# A nanobody interface on a LAGLIDADG domain protein

The target was a homing endonuclease LAGLIDADG domain-containing protein, or possibly one domain of it, from an unclassified Caudoviricetes phage.

Target sequence: MERVIKTVSFFLKCQGAKDFSINQRNNILYVSCSDKKDAIRELYDFIRFDYNPYHKNVLIPTLKNDFLLSIEVKQ

Starting nanobody: EVQLVESGGGLVRAGGSLRLSCAASLRSLSFSIGVMGWFRQDPGKEREFVAAIRLRNGRTSYPDSVKGRFTISKDNARNAVYLQMNNLKPEDTAVYYCAVLVVDPRSGEIDVYWGQGTQVTVSS

In silico complex, binder last:
């Protein structure tokens, strides 16, 4: 879980986002970002096309809206 | 292990140009996935995002403070990323760090690695 949080944080910083939050509930991360347009959609795309195809552990992202993404971390 | 080495820093006059290089040494790692970027830091301040490139598709990102002046690019053959800095200003003076978000081939986990930094000084 710690590495996934670190990954998400670094990715959002690389989108230019300065004000975002990552809240964990069990094996699900809730990622919110409202200060940078499209940052959440870019993260969703990154998980699907850059992370999941090349990583042992698959993340299940669900795009809730333009400013909120949930990420279920499978073992 | 991923090791990052920055180079190309130095002293330059305002209005001048510098090209920073960041080389990554990756054993069996494909340098085709992840995100690589540049950050900078003034003494006593937080690191500031400067530029990033998505390694799979080449998509770039810049803050407004450097957009139009700085260009990030990559060289897959050398596992290297470059930052071309044009029209430099005294406020661009900082230690510049490269960083990469890449898959660790030992664990199969993605992680973030940072370089040691290179000094850029812009004199008026």
């Amino acid at each position: 879980m710690e590495r996934v949080i670190k990954t998400v944080s670094f990715f959002l910083k690389c989108q230019g986002a300065k004000d975002f939050s990552i809240n964990q509930r069990n094996n699900i991360l809730y990622v919110s970002c409202s200060d940078k347009k499209d940052a959440i959609r870019e993260l969703y795309d990154f998980i699907r096309f850059d992370y999941n195809p090349y990583h042992k552990n698959v993340l299940i992202p669900t795009l809730k809206n333009d400013f909120l993404l949930s990420i279920e971390v499978k073992q | 292990e991923v090791q990052l080495v920055e180079s190309g820093g130095g002293l330059v006059r305002a209005g001048g140009s510098l090209r920073l290089s960041c080389a990554a040494s990756l054993r069996s790692l494909s340098f085709s996935i992840g995100v690589m970027g540049w950050f900078r830091q003034d003494p006593g301040k937080e690191r500031e995002f400067v530029a990033a490139i998505r390694l799979r598709n080449g998509r770039t990102s810049y803050p407004d403070s450097v957009k139009g002046r700085f260009t990030i690019s990559k060289d897959n053959a050398r596992n290297a990323v470059y930052l071309q800095m044009n029209n430099l200003k005294p406020e661009d003076t900082a230690v510049y760090y490269c960083a990469v978000l890449v898959v660790d081939p030992r664990s199969g986990e993605i992680d973030v690695y940072w370089g040691q930094g290179t000094q850029v000084t812009v004199s008026s």

The target site spanned a helix bearing basic R3 and K6 and nonpolar F10, F11 and C14; a helical stretch setting acidic E42, D45 and D50 among F46, F49 and Y51; and a loop carrying Y54 and H55. Both chains are numbered sequentially, without an antibody numbering scheme.

All structures and effects on binding were computational predictions, not measurements. Each mutant was made from, and compared with, the best design so far, called the incumbent.

## CDR2 and CDR3 around the acidic helix

The first mutant, G108->S, replaced a CDR3 glycine that only grazed target H55 and K56. It ranked about level with the starting design and was not kept. The serine's backbone hydrogen-bonded to target Y51, but contacts elsewhere were both gained and lost, with no evident net benefit.

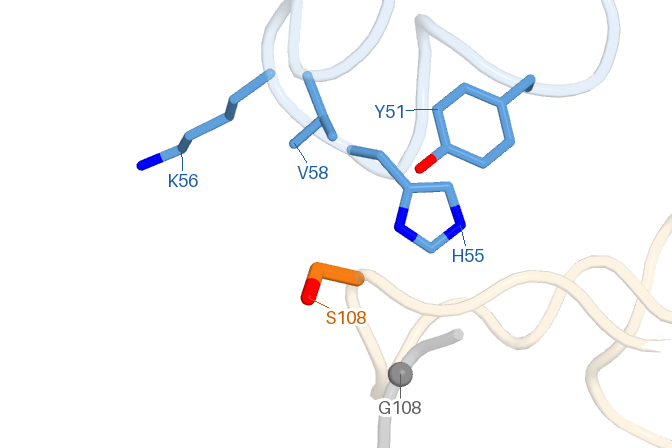
G108->S near target Y51, H55 and K56, with the old side chain gray, the new one orange and target residues blue. Dashes in these pictures mark polar contacts in a single prediction; the description keeps to bonds found in a majority of the models.

R54->E + L101->F + I110->V touched CDR2 and CDR3. Binder R54 had formed salt bridges with target E42, D45 and D50; L101 had rested against target T7, F10 and F46, and I110 against Y51 and H55. Predicted binding was far weaker. The mutant could not be placed reliably on the target. Repulsion between glutamate and the acidic patch was a plausible cause, though it was not isolated.

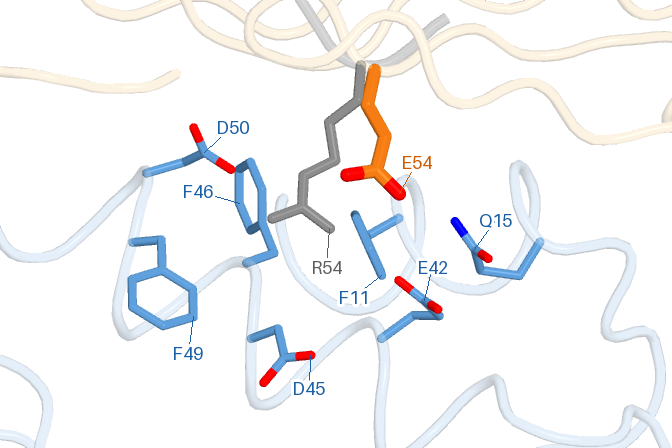
R54->E beside target E42, D45, F46 and D50.

In R56->K + A99->P + S107->G, the binder's arginine had contacted target F49 and paired with D50, its alanine had met target F10, and its serine had brushed target K56. This mutant ranked worse. Lysine kept the salt bridge but lost target F49, proline still met F10, and glycine made a backbone hydrogen bond with target Y54. Binder R54 also lost target D45, suggesting a disturbed CDR2, but no single replacement could be blamed.

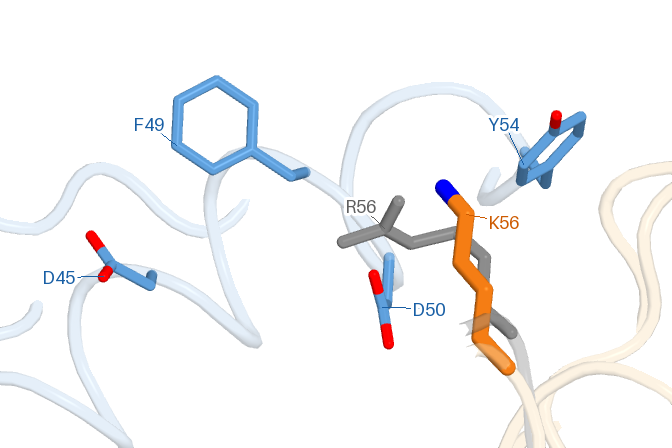
R56->K near target D45, F49 and D50.

V103->I enlarged a CDR3 side chain lying against target Y54. The replacement was expected to help, and the mutant became the incumbent. Isoleucine met the same tyrosine, so the contacts did not explain the gain, although an extra methylene may have improved the fit.

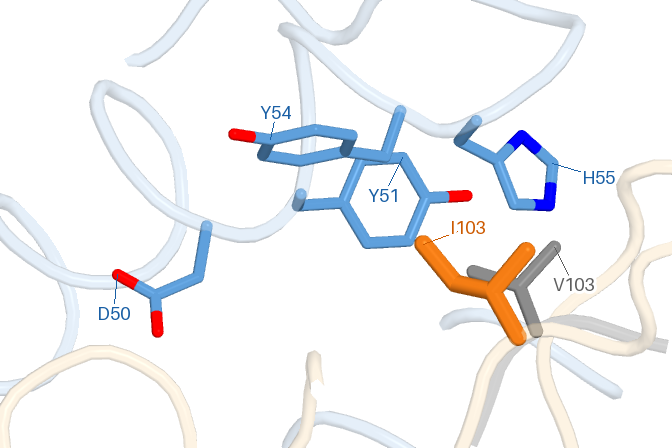
V103->I among target D50, Y51, Y54 and H55.

R54->A shortened the CDR2 arginine that paired with target E42, D45 and D50 and lay against F46. Predicted binding weakened. Alanine made no consistent contact, and binder I33 and I103 both lost target Y54. The arginine probably supplied complementary charge and helped seat the neighboring loops.

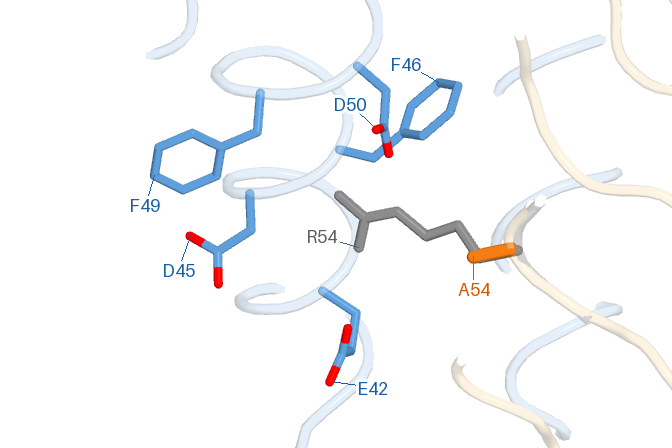
R54->A facing target E42, D45, F46 and D50.

Nearby binder R56 had a salt bridge to target D50 and a hydrogen bond to the backbone of target F49. Its replacement, R56->Y, ranked worse. Tyrosine still leaned on D50 but made neither polar interaction, suggesting that a neutral ring suited this acidic edge less well.

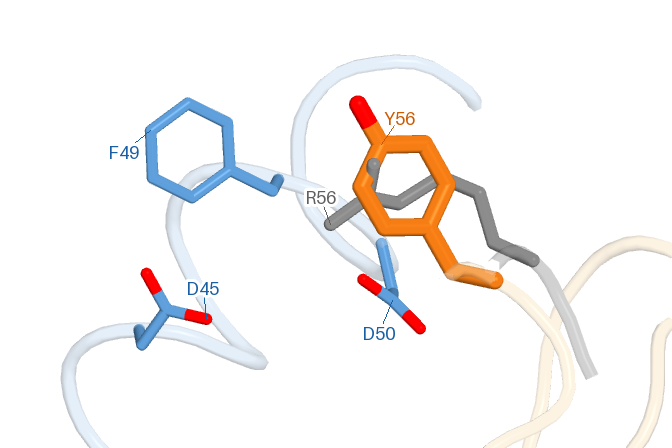
R56->Y near target D45, F49 and D50.

R54->N put a polar amide in place of the arginine engaging target E42, D45 and D50. This was expected to hurt binding. Asparagine only skimmed D50; as with alanine, the likely deficit was both reach and positive charge.

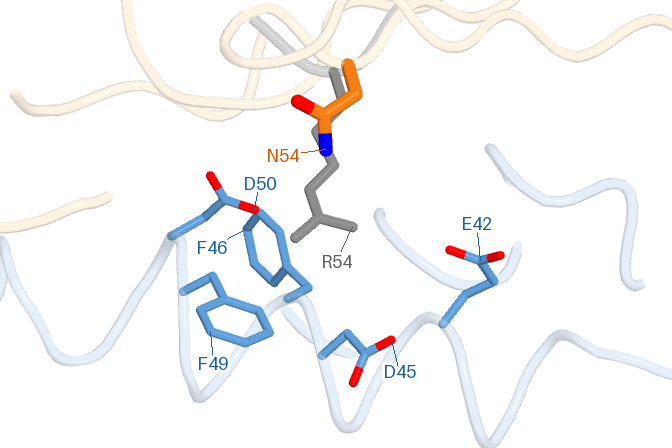
R54->N opposite target E42, D45 and D50.

## The hydrophobic face

I110->M altered a CDR3 residue that touched target T7, Y51 and H55 and hydrogen-bonded to H55 through its backbone. Predicted binding was stronger, and this mutant took over as incumbent. Methionine gave up T7 but reached target F46 and D50 while keeping the rest. Its longer, flexible chain probably fitted better among the aromatic rings.

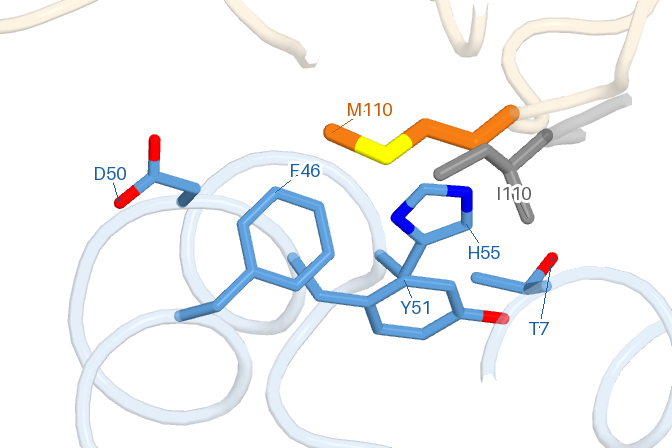
I110->M among target T7, F46, D50, Y51 and H55.

In CDR1, V35->I enlarged a valine nestled against target F11, C14 and F46. The ranking was essentially unchanged, so valine stayed. Isoleucine exchanged target F46 for F10, apparently trading one nonpolar contact for a similar one.

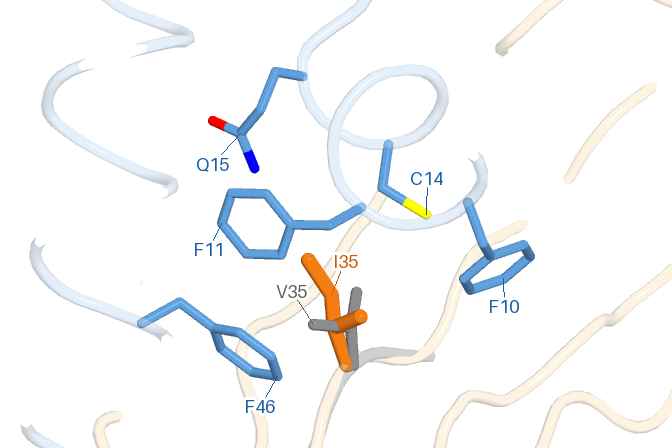
V35->I against target F10, F11, C14 and F46.

M110->T replaced the methionine spanning target F46, D50, Y51 and H55. The mutant ranked below the incumbent. Threonine kept Y51 and hydrogen-bonded to target R3 and H55, but no longer reached F46 or D50. Polar contacts seemed a poor substitute for nonpolar reach here.

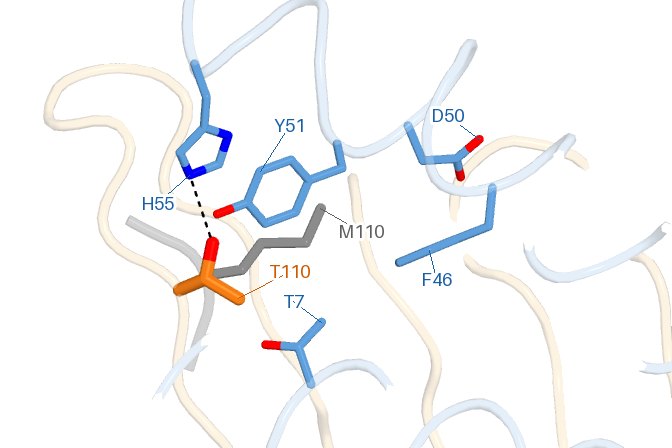
M110->T near target F46, D50, Y51 and H55.

A52->H + I103->Y + G108->S changed a CDR2 alanine resting on target C14, the isoleucine against target Y54, and a glycine in light contact with Y54 and H55. Predicted binding fell sharply. Histidine hydrogen-bonded to target Q15 and the C14 backbone, tyrosine still met Y54, and serine grazed H55, while binder E109 lost its salt bridge to target R3. Since G108->S alone had been neutral earlier, crowding by one or both new rings was the likelier cause.

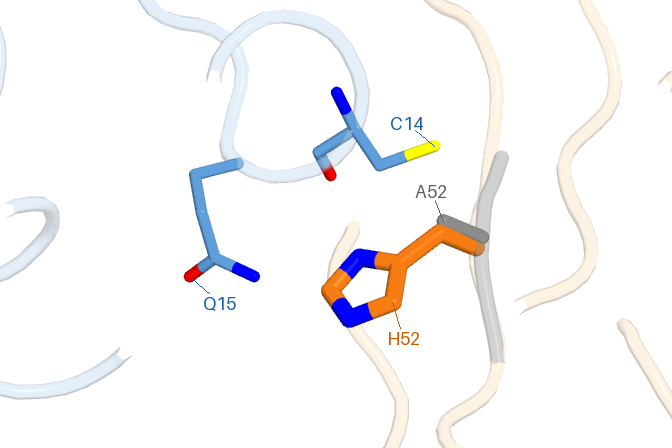
A52->H beside target C14 and Q15.

## The rim and its charged contacts

L55->R + P105->Y + S107->A changed one CDR2 and two CDR3 residues, none in regular contact with the target. The mutant ranked better and became the incumbent. Binder Y105 now lay against target Y54, which binder I33 and I103 relinquished; A107 brushed target V58, and R55 remained without a stable partner. Binder S61 also gained a hydrogen bond to the target's C14 backbone. The tyrosine pairing was an attractive explanation, but its contribution was not isolated.

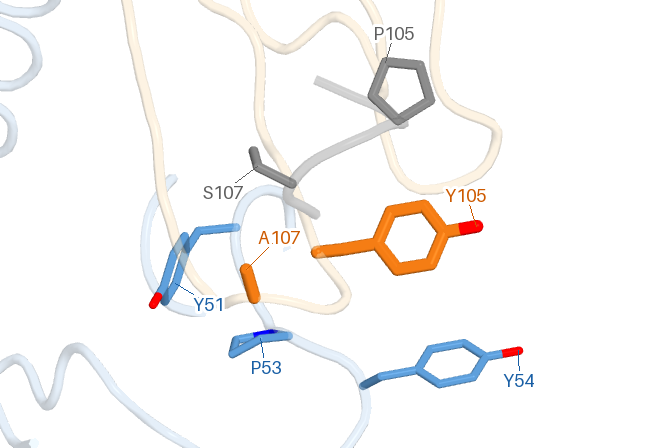
P105->Y + S107->A near target Y51, P53 and Y54, with the old binder laid onto the new pose.

R54->P + S61->P + A107->S replaced the arginine at the acidic patch, a CDR2 serine hydrogen-bonded to the backbone of target C14 and Q15, and the alanine near target V58. The combination was expected to hurt. Binder P54 had no lasting contact, P61 merely rested on Q15, and S107 grazed target H55. Binder R59 also lost its salt bridge to target E42. The result fitted the earlier losses at position 54, though either proline might have distorted CDR2.

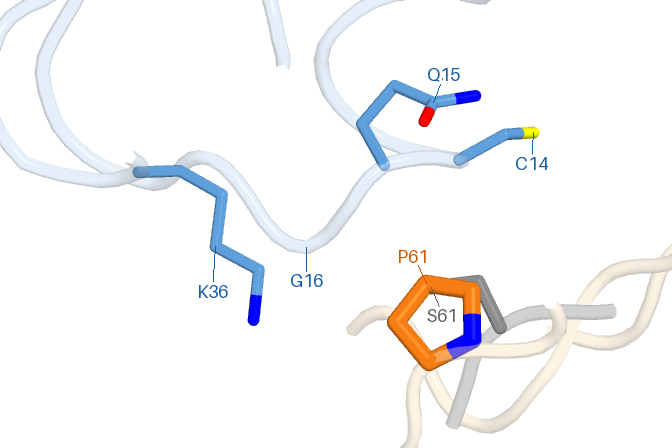
S61->P beside target C14, Q15 and G16.

Before G34->I + R56->P + D111->I, the CDR1 glycine had lain just within reach of target F46 and D50, the arginine had contacted target F49 and D50, and the CDR3 aspartate had formed salt bridges with target R3 and K6. This mutant ranked far worse. Binder I34 met F46, which binder V35 and R54 both lost; P56 hardly reached D50, and I111 only brushed R3 and T7. Lost charge pairing and crowding at F46 may both have contributed.

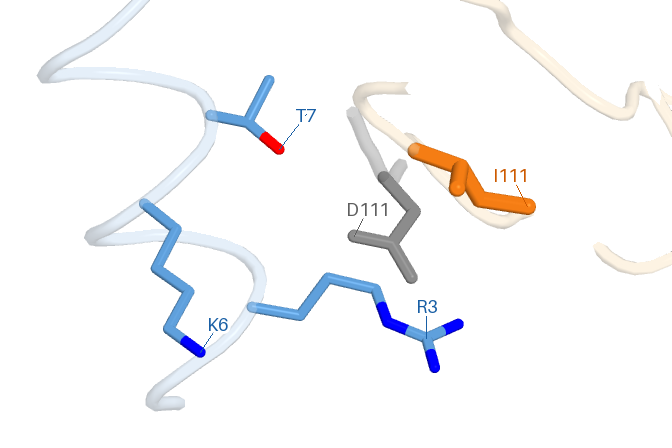
D111->I facing target R3, K6 and T7.

R59->N + R106->V + D111->E replaced the binder's partner for target E42, a CDR3 arginine with no regular contact, and the aspartate paired with target R3 and K6. Predicted binding hardly moved, and the incumbent stood. Glutamate preserved the salt bridges, while asparagine only skimmed E42 and valine grazed target K56. Either acid thus seemed acceptable at 111, and binder R59 looked dispensable, unless opposing effects had cancelled.

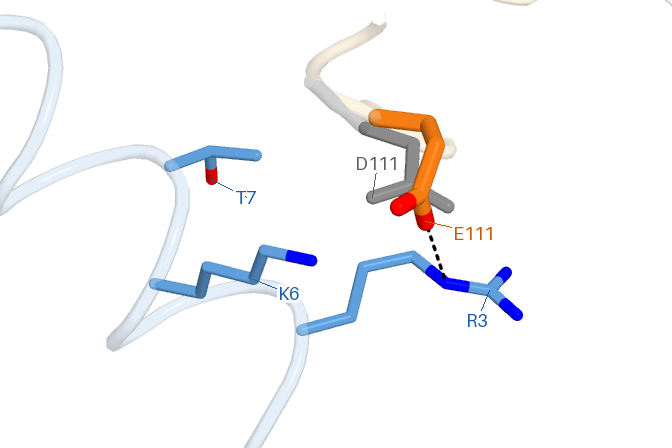
D111->E facing target R3, K6 and T7.

## CDR3 from base to tip

A99->W + L101->Y + G108->L enlarged binder residues that had met, respectively, target F10, target F10 and F46, and target Y51 through a backbone hydrogen bond. Predicted binding was much weaker. Tryptophan contacted F10 and C14, tyrosine left F46 and hydrogen-bonded to the target's T7 backbone, and leucine added target H55. Meanwhile binder V35 lost target F11 and C14, and framework F39 lost F10. The large rings had probably wedged the hydrophobic faces apart, though neither was tested alone.

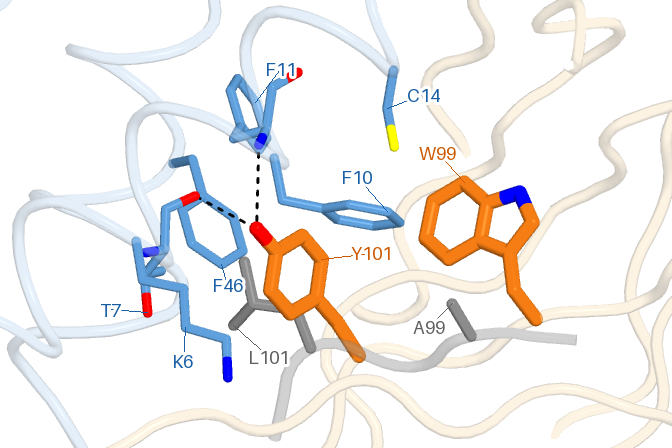
L101->Y + A99->W against target T7, F10, C14 and F46.

G108->F added a ring to the glycine whose backbone bonded to target Y51. The mutant ranked alongside the incumbent and was not adopted. Phenylalanine kept that bond and touched target H55 and V58. As with serine, the side chain seemed to matter little at this position.

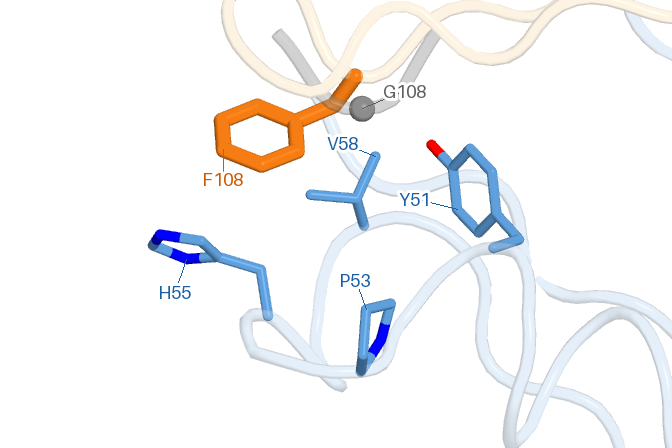
G108->F near target Y51, H55 and V58.

In I103->V + Y105->L + M110->F, the binder's isoleucine had contacted target D50 and Y51, its tyrosine target Y54, and its methionine target T7 and Y51. The set was expected to hurt considerably. Valine lost D50, leucine still met Y54, and phenylalanine spread across target V4, T7, F46, Y51 and L59, while binder V35 lost F46. The rigid ring may have displaced its neighbors, but the mutant also reversed the favorable V103->I and removed a tyrosine, so the cause remained unresolved.

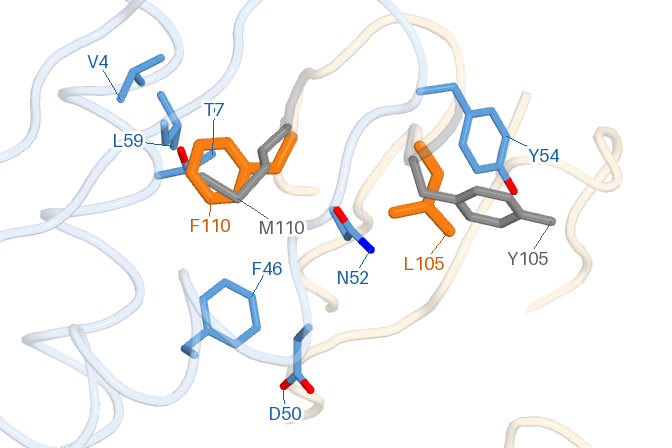
M110->F + Y105->L near target V4, T7, F46, Y54 and L59.

## What the target asked of a binder

The best design carried L55->R + V103->I + P105->Y + S107->A + I110->M. It ranked far better than the start, with a confidently predicted interface.

Final nanobody: EVQLVESGGGLVRAGGSLRLSCAASLRSLSFSIGVMGWFRQDPGKEREFVAAIRRRNGRTSYPDSVKGRFTISKDNARNAVYLQMNNLKPEDTAVYYCAVLVIDYRAGEMDVYWGQGTQVTVSS

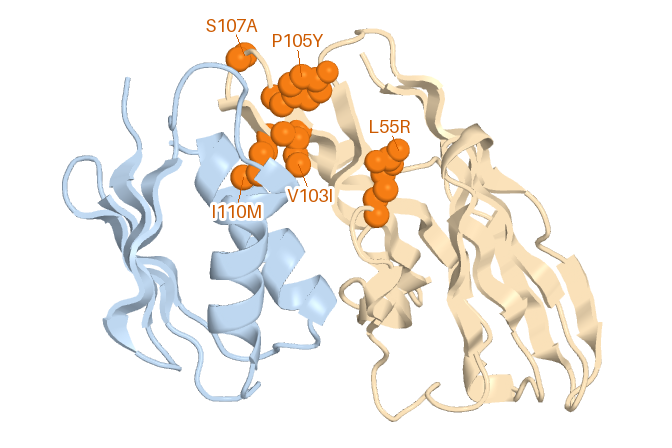
The whole final complex, with the target pale blue, the binder pale orange and side chains that differ from the start as orange spheres.

The predictions favored a close-fitting hydrophobic center bordered by complementary charges. Target F10, F11, C14 and F46 were covered by binder V35, A52, A99 and L101, together with framework F39, F49 and W114, which were never varied. Target E42, D45 and D50 called for arginine at binder position 54, and arginine was also preferred at 56. Opposite target R3 and K6, either acid appeared to serve at 111.

Around target Y51, the predictions favored isoleucine over valine at binder position 103, and methionine over isoleucine or threonine at 110. Tyrosine at 105, against target Y54, belonged to a favorable combination. Position 108 tolerated small and large side chains, and 35 accepted isoleucine, without gain.

The changes to avoid were removing the charge at binder position 54 and, on the weaker evidence of combined replacements, a nonpolar residue at 111, prolines in CDR2, or bulky rings at 52, 99, 101, 103 and 110. New contacts alone did not signal stronger predicted binding, particularly when they came at the expense of existing ones.